Researcher: The target is a cupin domain-containing protein from a Chloroflexota bacterium: MKITSRPESLKTEKPAEREHFTGRTALRGLMEAAQPGSIFAAVVRFEPGARNNWHSHPGGQLLHVIEGEGWVQVRGQKPQRIELHDTVAADPGEEHWHGAGSQKPMSHLAVAAGETRWLEESPPPPD

The starting binder is an antibody Fv: VH: QVQLQESGPGLVKPSETLSLTCTVSGFSVSKNALHWVRQAPGKGLEWLGVIYSKGRTFYNTPFTSRLTISVDTSKNQFSLKLSSVTAADTAVYYCARAKSEAISHWGQGTLVTVSS VL: EIVLTQSPDFQSVTPKEKVTITCRASQSVYIYLHWYQQKPDQSPKLLIKHAKTLHSGIPSRFSGSGSGTDFTLTINSLEAEDAATYYCQQSVYTPYTFGQGTKLEIK

The predicted pose of the binder on its target:
């Protein structure tokens, strides 16, 4: 068992990779995968209008909104608003994107299994 | 510079398979959403389908049993196969690339006539 | 399936006038509606994306507005070269769909 304090965790925050994100986004790791296919966890912070590319995880992904509000969309379906303390469960292989809305930032906990399968750029938030 | 070019036979016999290839430059087929759209003479635009970066496809409802869209990453090409064609499939066929879900680049189009 | 209904189907217009074309969706498509211009014997060309964002290289006389179900394409001072057919298209729900088109001709 390893415990990392919030102040220690916050020191590890760094900009997300520009290849897979649009707009200002920061990521801090919480747990690294112990082996390929194991769960990993991070907190992701999105500035207004920022979002990730379309993507999926072979083992699925859980998101929990911890600050602000934003959007999630499954490919071919309507975008859905997510608010503080909402939980999103993305099925294994389900292609989706998520991020902040156009006006307010959003942060969420992410827990996923399997290496992220990054796809193309996502659309802007629906506002 | 982004370019898309359709190629394939301009005449196809009824009941046979229409096959087109789109050759692209200026972007990678593996990193983009790629569409086929057609236009019958004197008619509007009809969306046929899309293939996404890792091969996920969606087809327009009337075509789900007859249409195949595929990608060849080694040639930077994507293709259309439409089986069991009839005269109703006579149209100009466009390949196209979308960015952020808007179709930003179109090929010049190729007329395919279905006739005996 | 989302039906997009454009109005008018056809309009004969005078240069320098303001032209308005509407697109109505059968249910909300949020901001994910795009406008294309197609001149005779040419491929379609993207004008406006995501309801109101002008595509790169498109003249500023073109603008878009709306969200949800009601959308408008505006040409503020029509030029002779704007004679074309205009299509709206939604990208929210598969199958993606186009409006039936609006043809503009010069008087």
């Amino acid at each position: 068992m390893k415990i990392t304090s919030r102040p220690e965790s916050l020191k590890t925050e760094k900009p997300a990779e520009r290849e897979h994100f649009t707009g200002r986004t920061a990521l801090r790791g919480l747990m690294e995968a112990a082996q390929p296919g194991s769960i990993f966890a991070a907190v992701v912070r999105f500035e207004p209008g920022a979002r990730n590319n379309w993507h999926s995880h072979p083992g699925g992904q859980l998101l929990h909104v911890i600050e602000g509000e934003g959007w999630v969309q499954v490919r071919g379906q309507k975008p859905q608003r997510i608010e503080l303390h909402d939980t999103v469960a993305a099925d294994p292989g389900e292609e989706h994107w998520h991020g902040a809305g156009s006006q307010k930032p959003m942060s969420h906990l992410a827990v996923a299994a399997g290496e992220t399968r990054w796809l193309e750029e996502s659309p802007p938030p629906p506002d | 510079q982004v370019q898309l070019q359709e190629s394939g036979p301009g005449l196809v016999k009824p009941s046979e398979t229409l096959s087109l290839t789109c050759t692209v430059s200026g972007f990678s087929v593996s990193k983009n959403a790629l569409h086929w759209v057609r236009q019958a003479p004197g008619k509007g635009l009809e969306w046929l389908g899309v293939i996404y970066s890792k091969g996920r496809t969606f087809y327009n409802t009337p075509f789900t049993s007859r249409l195949t869209i595929s990608v060849d990453t080694s040639k930077n090409q994507f293709s259309l196969k439409l089986s069991s064609v009839t005269a109703a499939d006579t149209a100009v066929y466009y390949c196209a690339r979308a960015k952020s879900e808007a179709i930003s680049h179109w090929g010049q189009g190729t007329l395919v006539t279905v006739s005996s | 399936e989302i039906v997009l209904t454009q109005s008018p189907d056809f309009q004969s217009v005078t240069p320098k006038e303001k032209v308005t074309i509407t697109c109505r969706a059968s249910q909300s498509v949020y901001i994910y509606l795009h406008w294309y211009q197609q001149k005779p014997d040419q491929s379609p060309k993207l004008l406006i994306k995501h309801a109101k964002t002008l595509h790169s290289g498109i003249p500023s006389r073109f603008s878009g507005s709306g969200s949800g179900t009601d959308f408008t394409l505006t040409i503020n001072s029509l030029e002779a070269e704007d004679a074309a057919t205009y299509y709206c298209q939604q990208s929210v729900y598969t199958p993606y769909t186009f409006g039936q088109g609006t043809k503009l001709e010069i008087k």

How does it sit?

Modeller: The heavy chain meets target Arg75, Glu95 and the stretch from Leu119 to Pro123, with further links to Glu19 and Trp54. The light chain covers target Lys78, Pro79 and the proline-rich tail, largely through tyrosines. Numbering runs sequentially along each chain, with no antibody scheme. All structures and effects here are computed, and none has been confirmed by experiment.

Researcher: What does heavy R56K + light T94S do?

Modeller: Predicted affinity is about unchanged, so the start remains the running best. Heavy Arg56 rests against target Glu95, whereas lysine only grazes it and Arg75. Light residue 94 skims target Gly76 as either threonine or serine, so little seems at stake there.

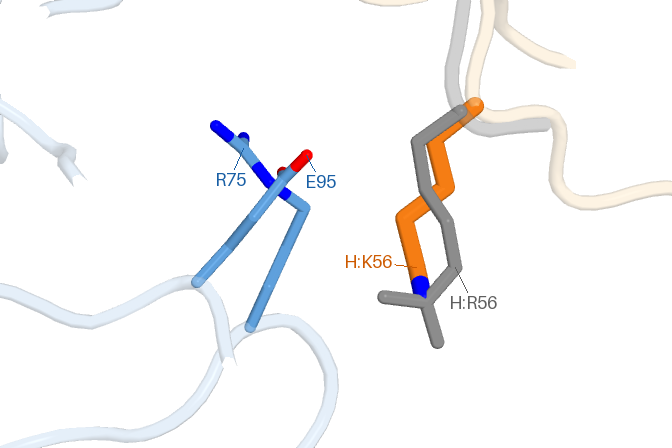
Heavy R56K beside target Arg75 and Glu95, with the old side chain gray, the new one orange and target residues blue. The close-ups each come from a single predicted structure, whose polar contacts are dashed; some don't hold up in repeat predictions, and the text doesn't count them.

Researcher: And heavy S53I + S100I?

Modeller: Predicted affinity increases, and this becomes the running best. Heavy Ile53 gives up serine's hydrogen bond to target Glu120 and lies against both Leu119 and Glu120. Heavy Ile100 likewise trades a hydrogen bond to target Glu121 for contact with Glu121 and Pro123. Covering leucine, proline and the carbon stems of glutamates plausibly outweighs hydrogen bonds that water can also supply, though neither mutation can be credited alone.

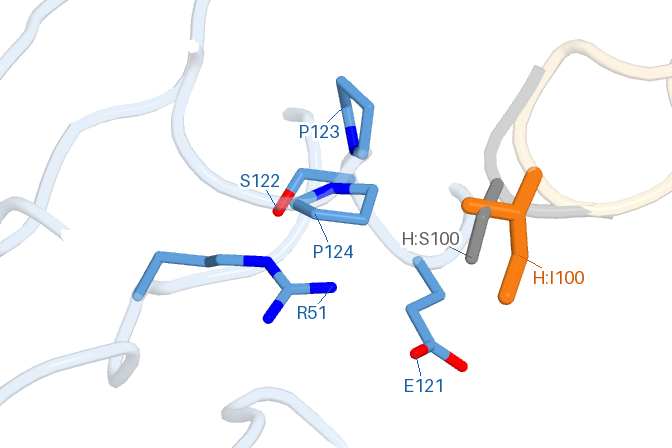
Heavy S100I with target Arg51 and Glu121 through Pro124.

Researcher: How does heavy I100R + light Y96K compare?

Modeller: The modelled interaction stays about as strong, and neither mutation is kept. Heavy Arg100 forms a salt bridge with target Glu121, but leaves Pro123 and approaches the positive Arg51. Light Lys96 loses tyrosine's faint contact with target Gly76. Gains and losses may cancel.

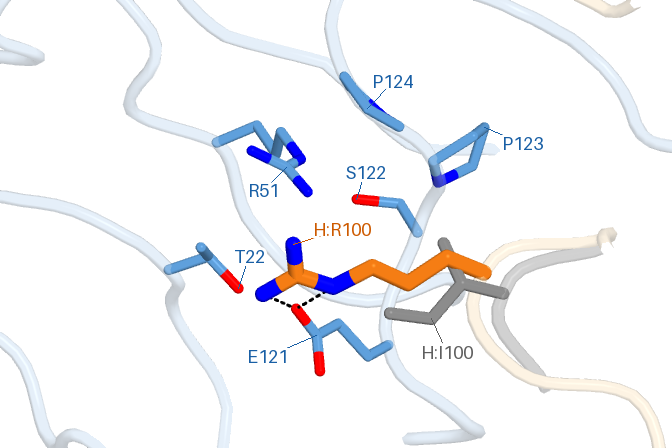
Heavy I100R near target Arg51, Glu121 and Pro123.

Researcher: What about heavy Y52W + E101S?

Modeller: The pair is computed to be roughly neutral, so the running best stands. Heavy Trp52 lies against target Arg75 as tyrosine does. Heavy Ser101 loses glutamate's hydrogen bond to target Trp54 and most contact with Pro123, but removing a negative charge near target Glu120 may compensate.

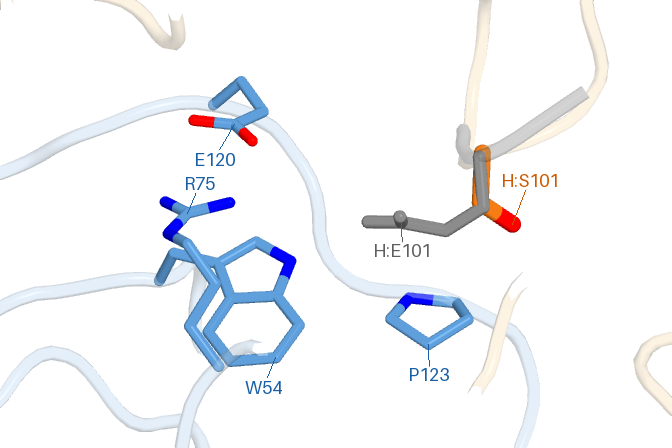
Heavy E101S among target Trp54, Arg75, Glu120 and Pro123.

Researcher: What happens with heavy K54S + S104D?

Modeller: This variant is predicted to strengthen binding and becomes the running best. Heavy Lys54 holds a positive charge near target Arg117. Serine removes it, keeps the backbone hydrogen bond to that arginine and the contact with target Leu119, and adds a hydrogen bond to Glu95. Heavy residue 104 makes no lasting contact in either form, so Ser54 is the likelier contributor, although it is not isolated.

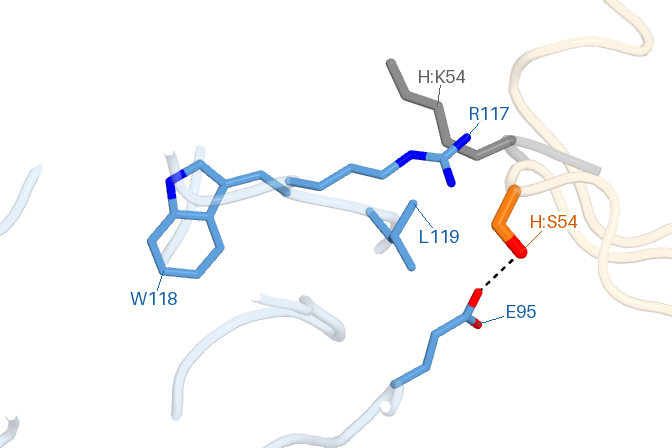
Heavy K54S with target Glu95, Arg117 and Leu119.

Researcher: And light Y30E + T94V?

Modeller: Predicted affinity decreases, so both are dropped. Light Tyr30 spans target Pro79 and Pro126, while glutamate reaches only Pro126. Light Val94 touches target Gly76 without the backbone hydrogen bond seen with threonine. Aromatic rings stack well on prolines, so losing the ring is one plausible cost.

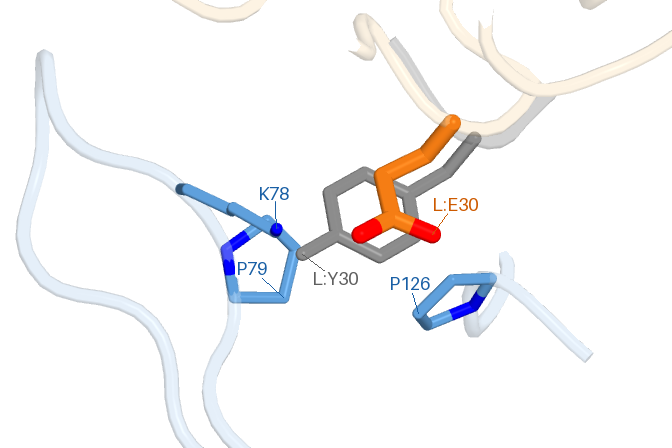
Light Y30E beside target Lys78, Pro79 and Pro126.

Researcher: How does heavy S54F + F58I fare?

Modeller: It is predicted to destabilize the complex and is set aside. Heavy Phe54 leans on target Arg117 and Leu119 but cannot make serine's hydrogen bond to Glu95. Heavy Ile58 loses phenylalanine's contacts with target Arg75 and Gly76. Elsewhere, heavy Ile100 slips off target Pro123, so the cost may be spread out.

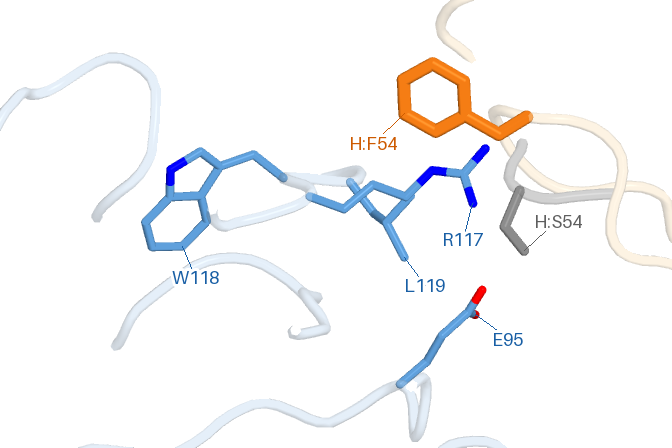
Heavy S54F near target Glu95, Arg117 and Leu119.

Researcher: What about heavy F58D + light Y93E?

Modeller: The modelled interaction gets stronger, making this the running best. Heavy Asp58 leaves target Arg75 and only brushes Gly76, while heavy Arg56 now lies along that arginine and hydrogen-bonds to its backbone. Light Glu93 keeps tyrosine's contact with target Lys78 and adds Gln77, and light Gln27 gains a hydrogen bond to the same lysine. Acidic residues may suit this positive loop, though neither forms a salt bridge, and the benefit could come through their neighbors.

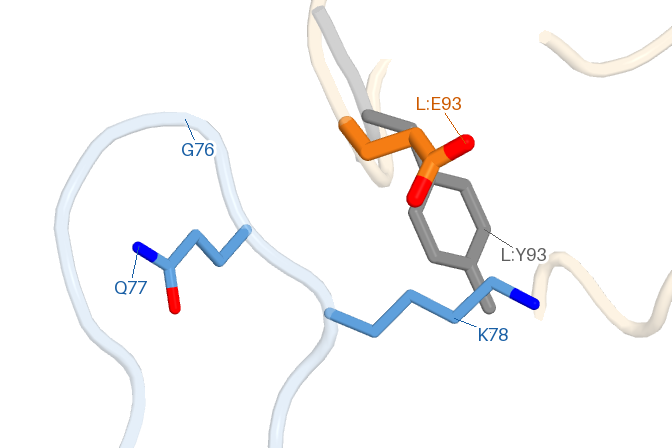
Light Y93E alongside target Gly76, Gln77 and Lys78.

Researcher: What does light Y32P + E93K do?

Modeller: Predicted affinity decreases sharply, and the running best stays. Light Tyr32 nestles among target Pro79, Pro123 and Pro126 and hydrogen-bonds to the backbone of Pro124; proline retains none of this. Light Lys93 loses target Gln77 and sets a positive residue against Lys78. Emptying the proline site probably matters, but the charge reversal may contribute.

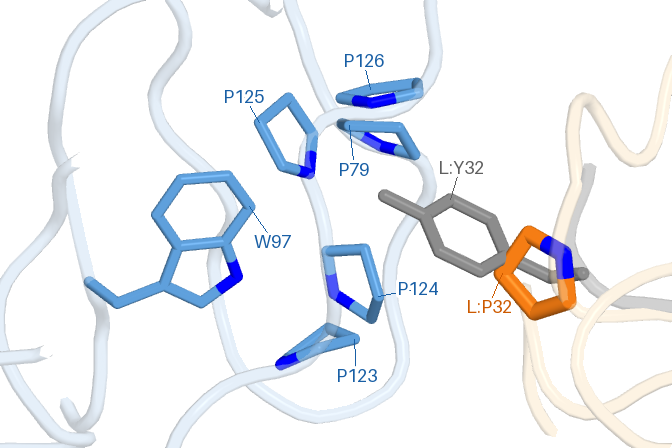
Light Y32P with target Pro79, Trp97 and Pro123 through Pro126.

Researcher: And heavy I100G + light V92Y?

Modeller: The pair is computed to be unfavorable and is not kept. Without a side chain, heavy Gly100 only skims target Glu121 through Pro124. Light Tyr92 loses valine's backbone hydrogen bond to target Gln73 and most contact with Lys78. Too little bulk at one site and too much at the other could explain it.

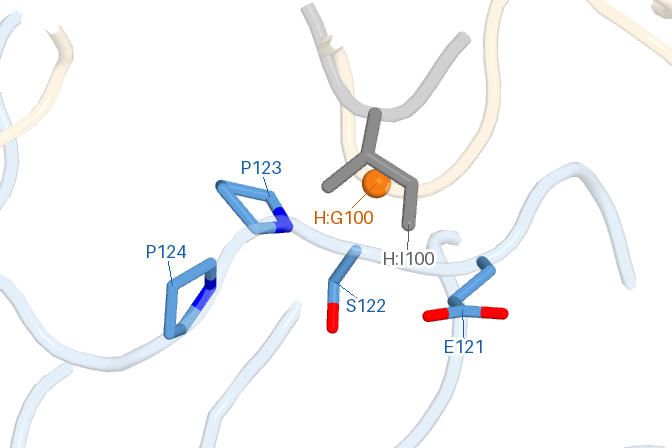
Heavy I100G beside target Glu121 through Pro124.

Researcher: How does heavy S54D + light Q27Y compare?

Modeller: It is predicted to weaken binding, leaving the running best in place. Heavy Asp54 replaces serine's hydrogen bond to target Glu95 with a close approach of like charges, and loses Leu119. Light Tyr27 gives up glutamine's hydrogen bond and contact with target Lys78. Either loss could be responsible, and a new salt bridge from heavy Arg56 to target Glu95 apparently does not make up for them.

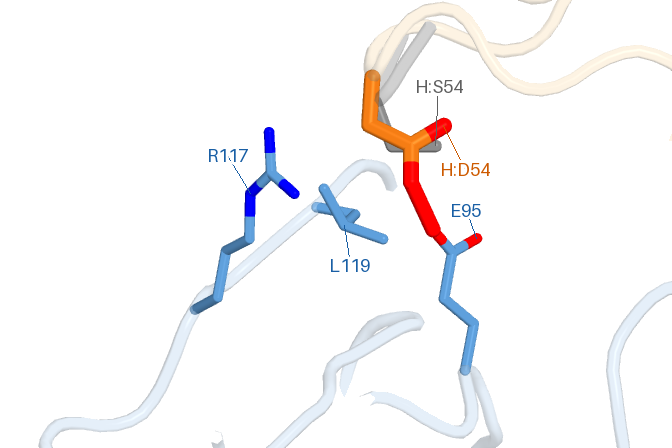
Heavy S54D with target Glu95, Arg117 and Leu119.

Researcher: What happens with heavy Y52D + light V92Q?

Modeller: The modelled interaction gets much weaker, so neither is carried forward. Heavy Asp52 stays against target Arg75 and adds a salt bridge, but sits near the negative Glu95. Light Gln92 keeps valine's contacts and adds target Pro79, while light Gln27 and Glu93 loosen their hold on target Lys78. Repulsion, the missing ring and these indirect losses may together outweigh the salt bridge.

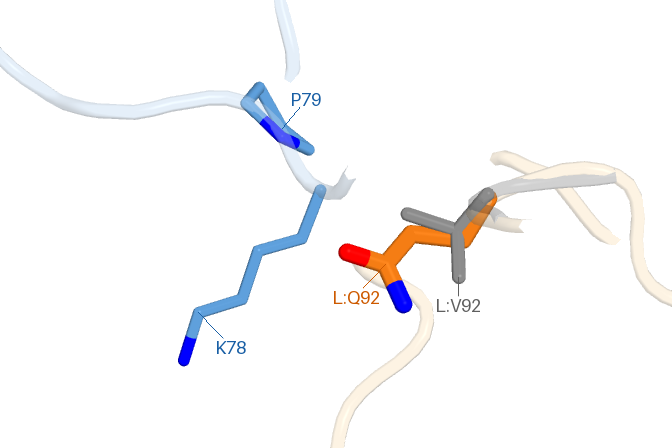
Light V92Q next to target Lys78 and Pro79.

Researcher: And heavy Y52F + D58N?

Modeller: Predicted affinity holds about level, and the running best is unchanged. Heavy Phe52 still rests on target Arg75, suggesting that tyrosine's hydroxyl is dispensable. Heavy Asn58 loses a marginal contact with target Gly76, and heavy Arg56 loses its hydrogen bond to target Arg75, with no evident net cost.

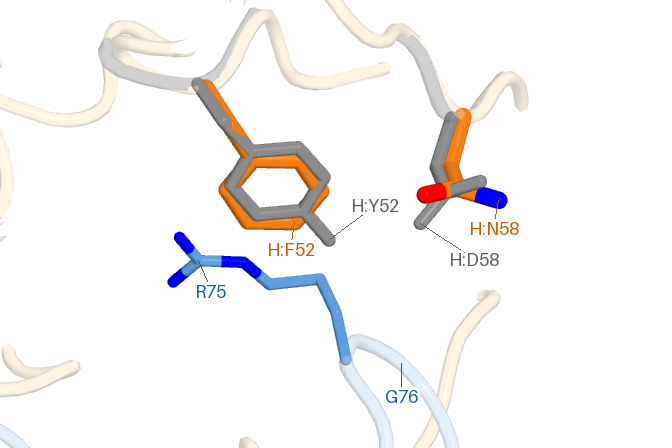
Heavy Y52F + D58N near target Arg75 and Gly76.

Researcher: What about heavy I53Y + light S28D?

Modeller: The complex is predicted to be about equally stable, so these are not adopted. Heavy Tyr53 covers target Leu119 and Glu120 as isoleucine does, so either bulky side chain seems to serve. Light residue 28 remains at the fringe of target Lys78, and aspartate makes no salt bridge.

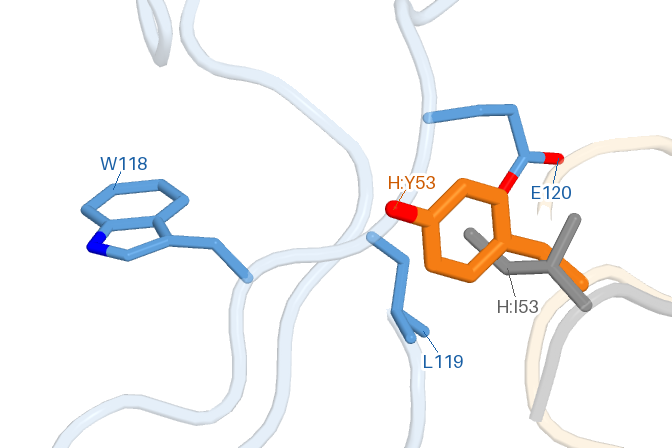
Heavy I53Y with target Trp118, Leu119 and Glu120.

Researcher: How does heavy Y52D + light Y32M fare?

Modeller: Predicted affinity decreases, and the variant is dropped. Heavy Asp52 again pairs with target Arg75 while crowding Glu95 with like charge. Light Met32 keeps target Pro123 but loses Pro79, Pro126 and the hydrogen bond to Pro124. Both mutations remove an aromatic ring, and their shares cannot be separated.

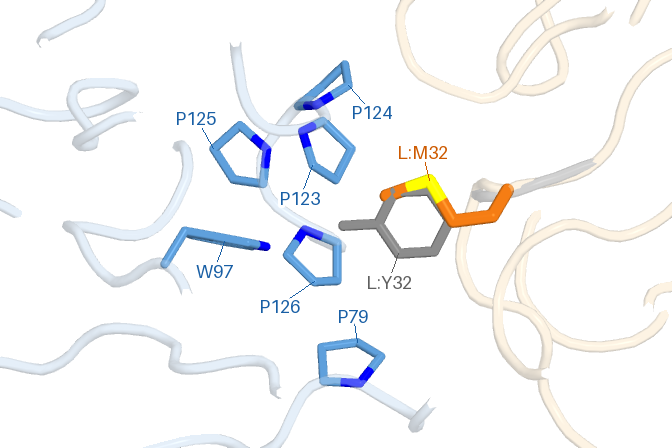
Light Y32M among target Pro79, Trp97 and Pro123 through Pro126.

Researcher: Which design is best overall?

Modeller: The one carrying heavy S53I + K54S + F58D + S100I + S104D and light Y93E, whose predicted binding is far stronger than the start's, with a confidently modelled interface: VH: QVQLQESGPGLVKPSETLSLTCTVSGFSVSKNALHWVRQAPGKGLEWLGVIYISGRTDYNTPFTSRLTISVDTSKNQFSLKLSSVTAADTAVYYCARAKIEAIDHWGQGTLVTVSS VL: EIVLTQSPDFQSVTPKEKVTITCRASQSVYIYLHWYQQKPDQSPKLLIKHAKTLHSGIPSRFSGSGSGTDFTLTINSLEAEDAATYYCQQSVETPYTFGQGTKLEIK

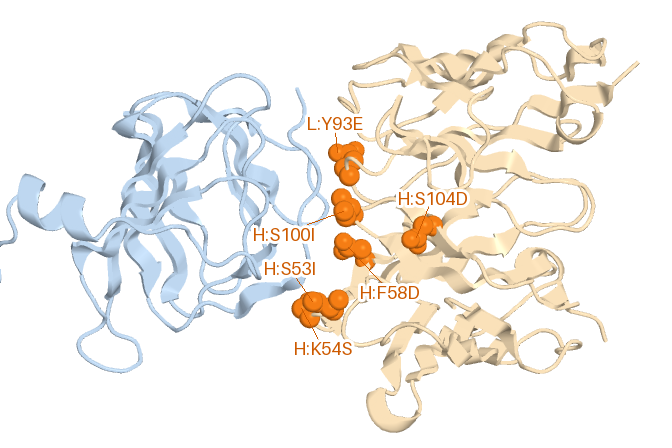
The whole final complex, with the target pale blue, the binder pale orange and side chains that differ from the start as orange spheres.

Researcher: What does this target want from a binder?

Modeller: The predictions favor nonpolar cover for its prolines and leucine, edged with hydrogen bonds, though paired mutations make each preference an inference. That means tyrosines at light 30 and 32 against the target's prolines, an aromatic ring at heavy 52 against target Arg75, isoleucine or tyrosine at heavy 53 over target Leu119, and a substantial side chain such as isoleucine at heavy 100.

Around these, they favor small, neutral serine at heavy 54, between target Glu95 and Arg117. Along the target's Gln73 to Lys78 stretch, they favor light Gln27, Val92, Glu93 and Thr94, with aspartate or asparagine acceptable at heavy 58.

They argue against removing the rings at light 30, light 32 or heavy 52, placing aspartate at heavy 52 or 54 beside target Glu95, enlarging heavy 54 or light 92, and putting glycine at heavy 100 or lysine at light 93. Opposite charges lie close together on this target, so a salt bridge to one can bring repulsion from its neighbor.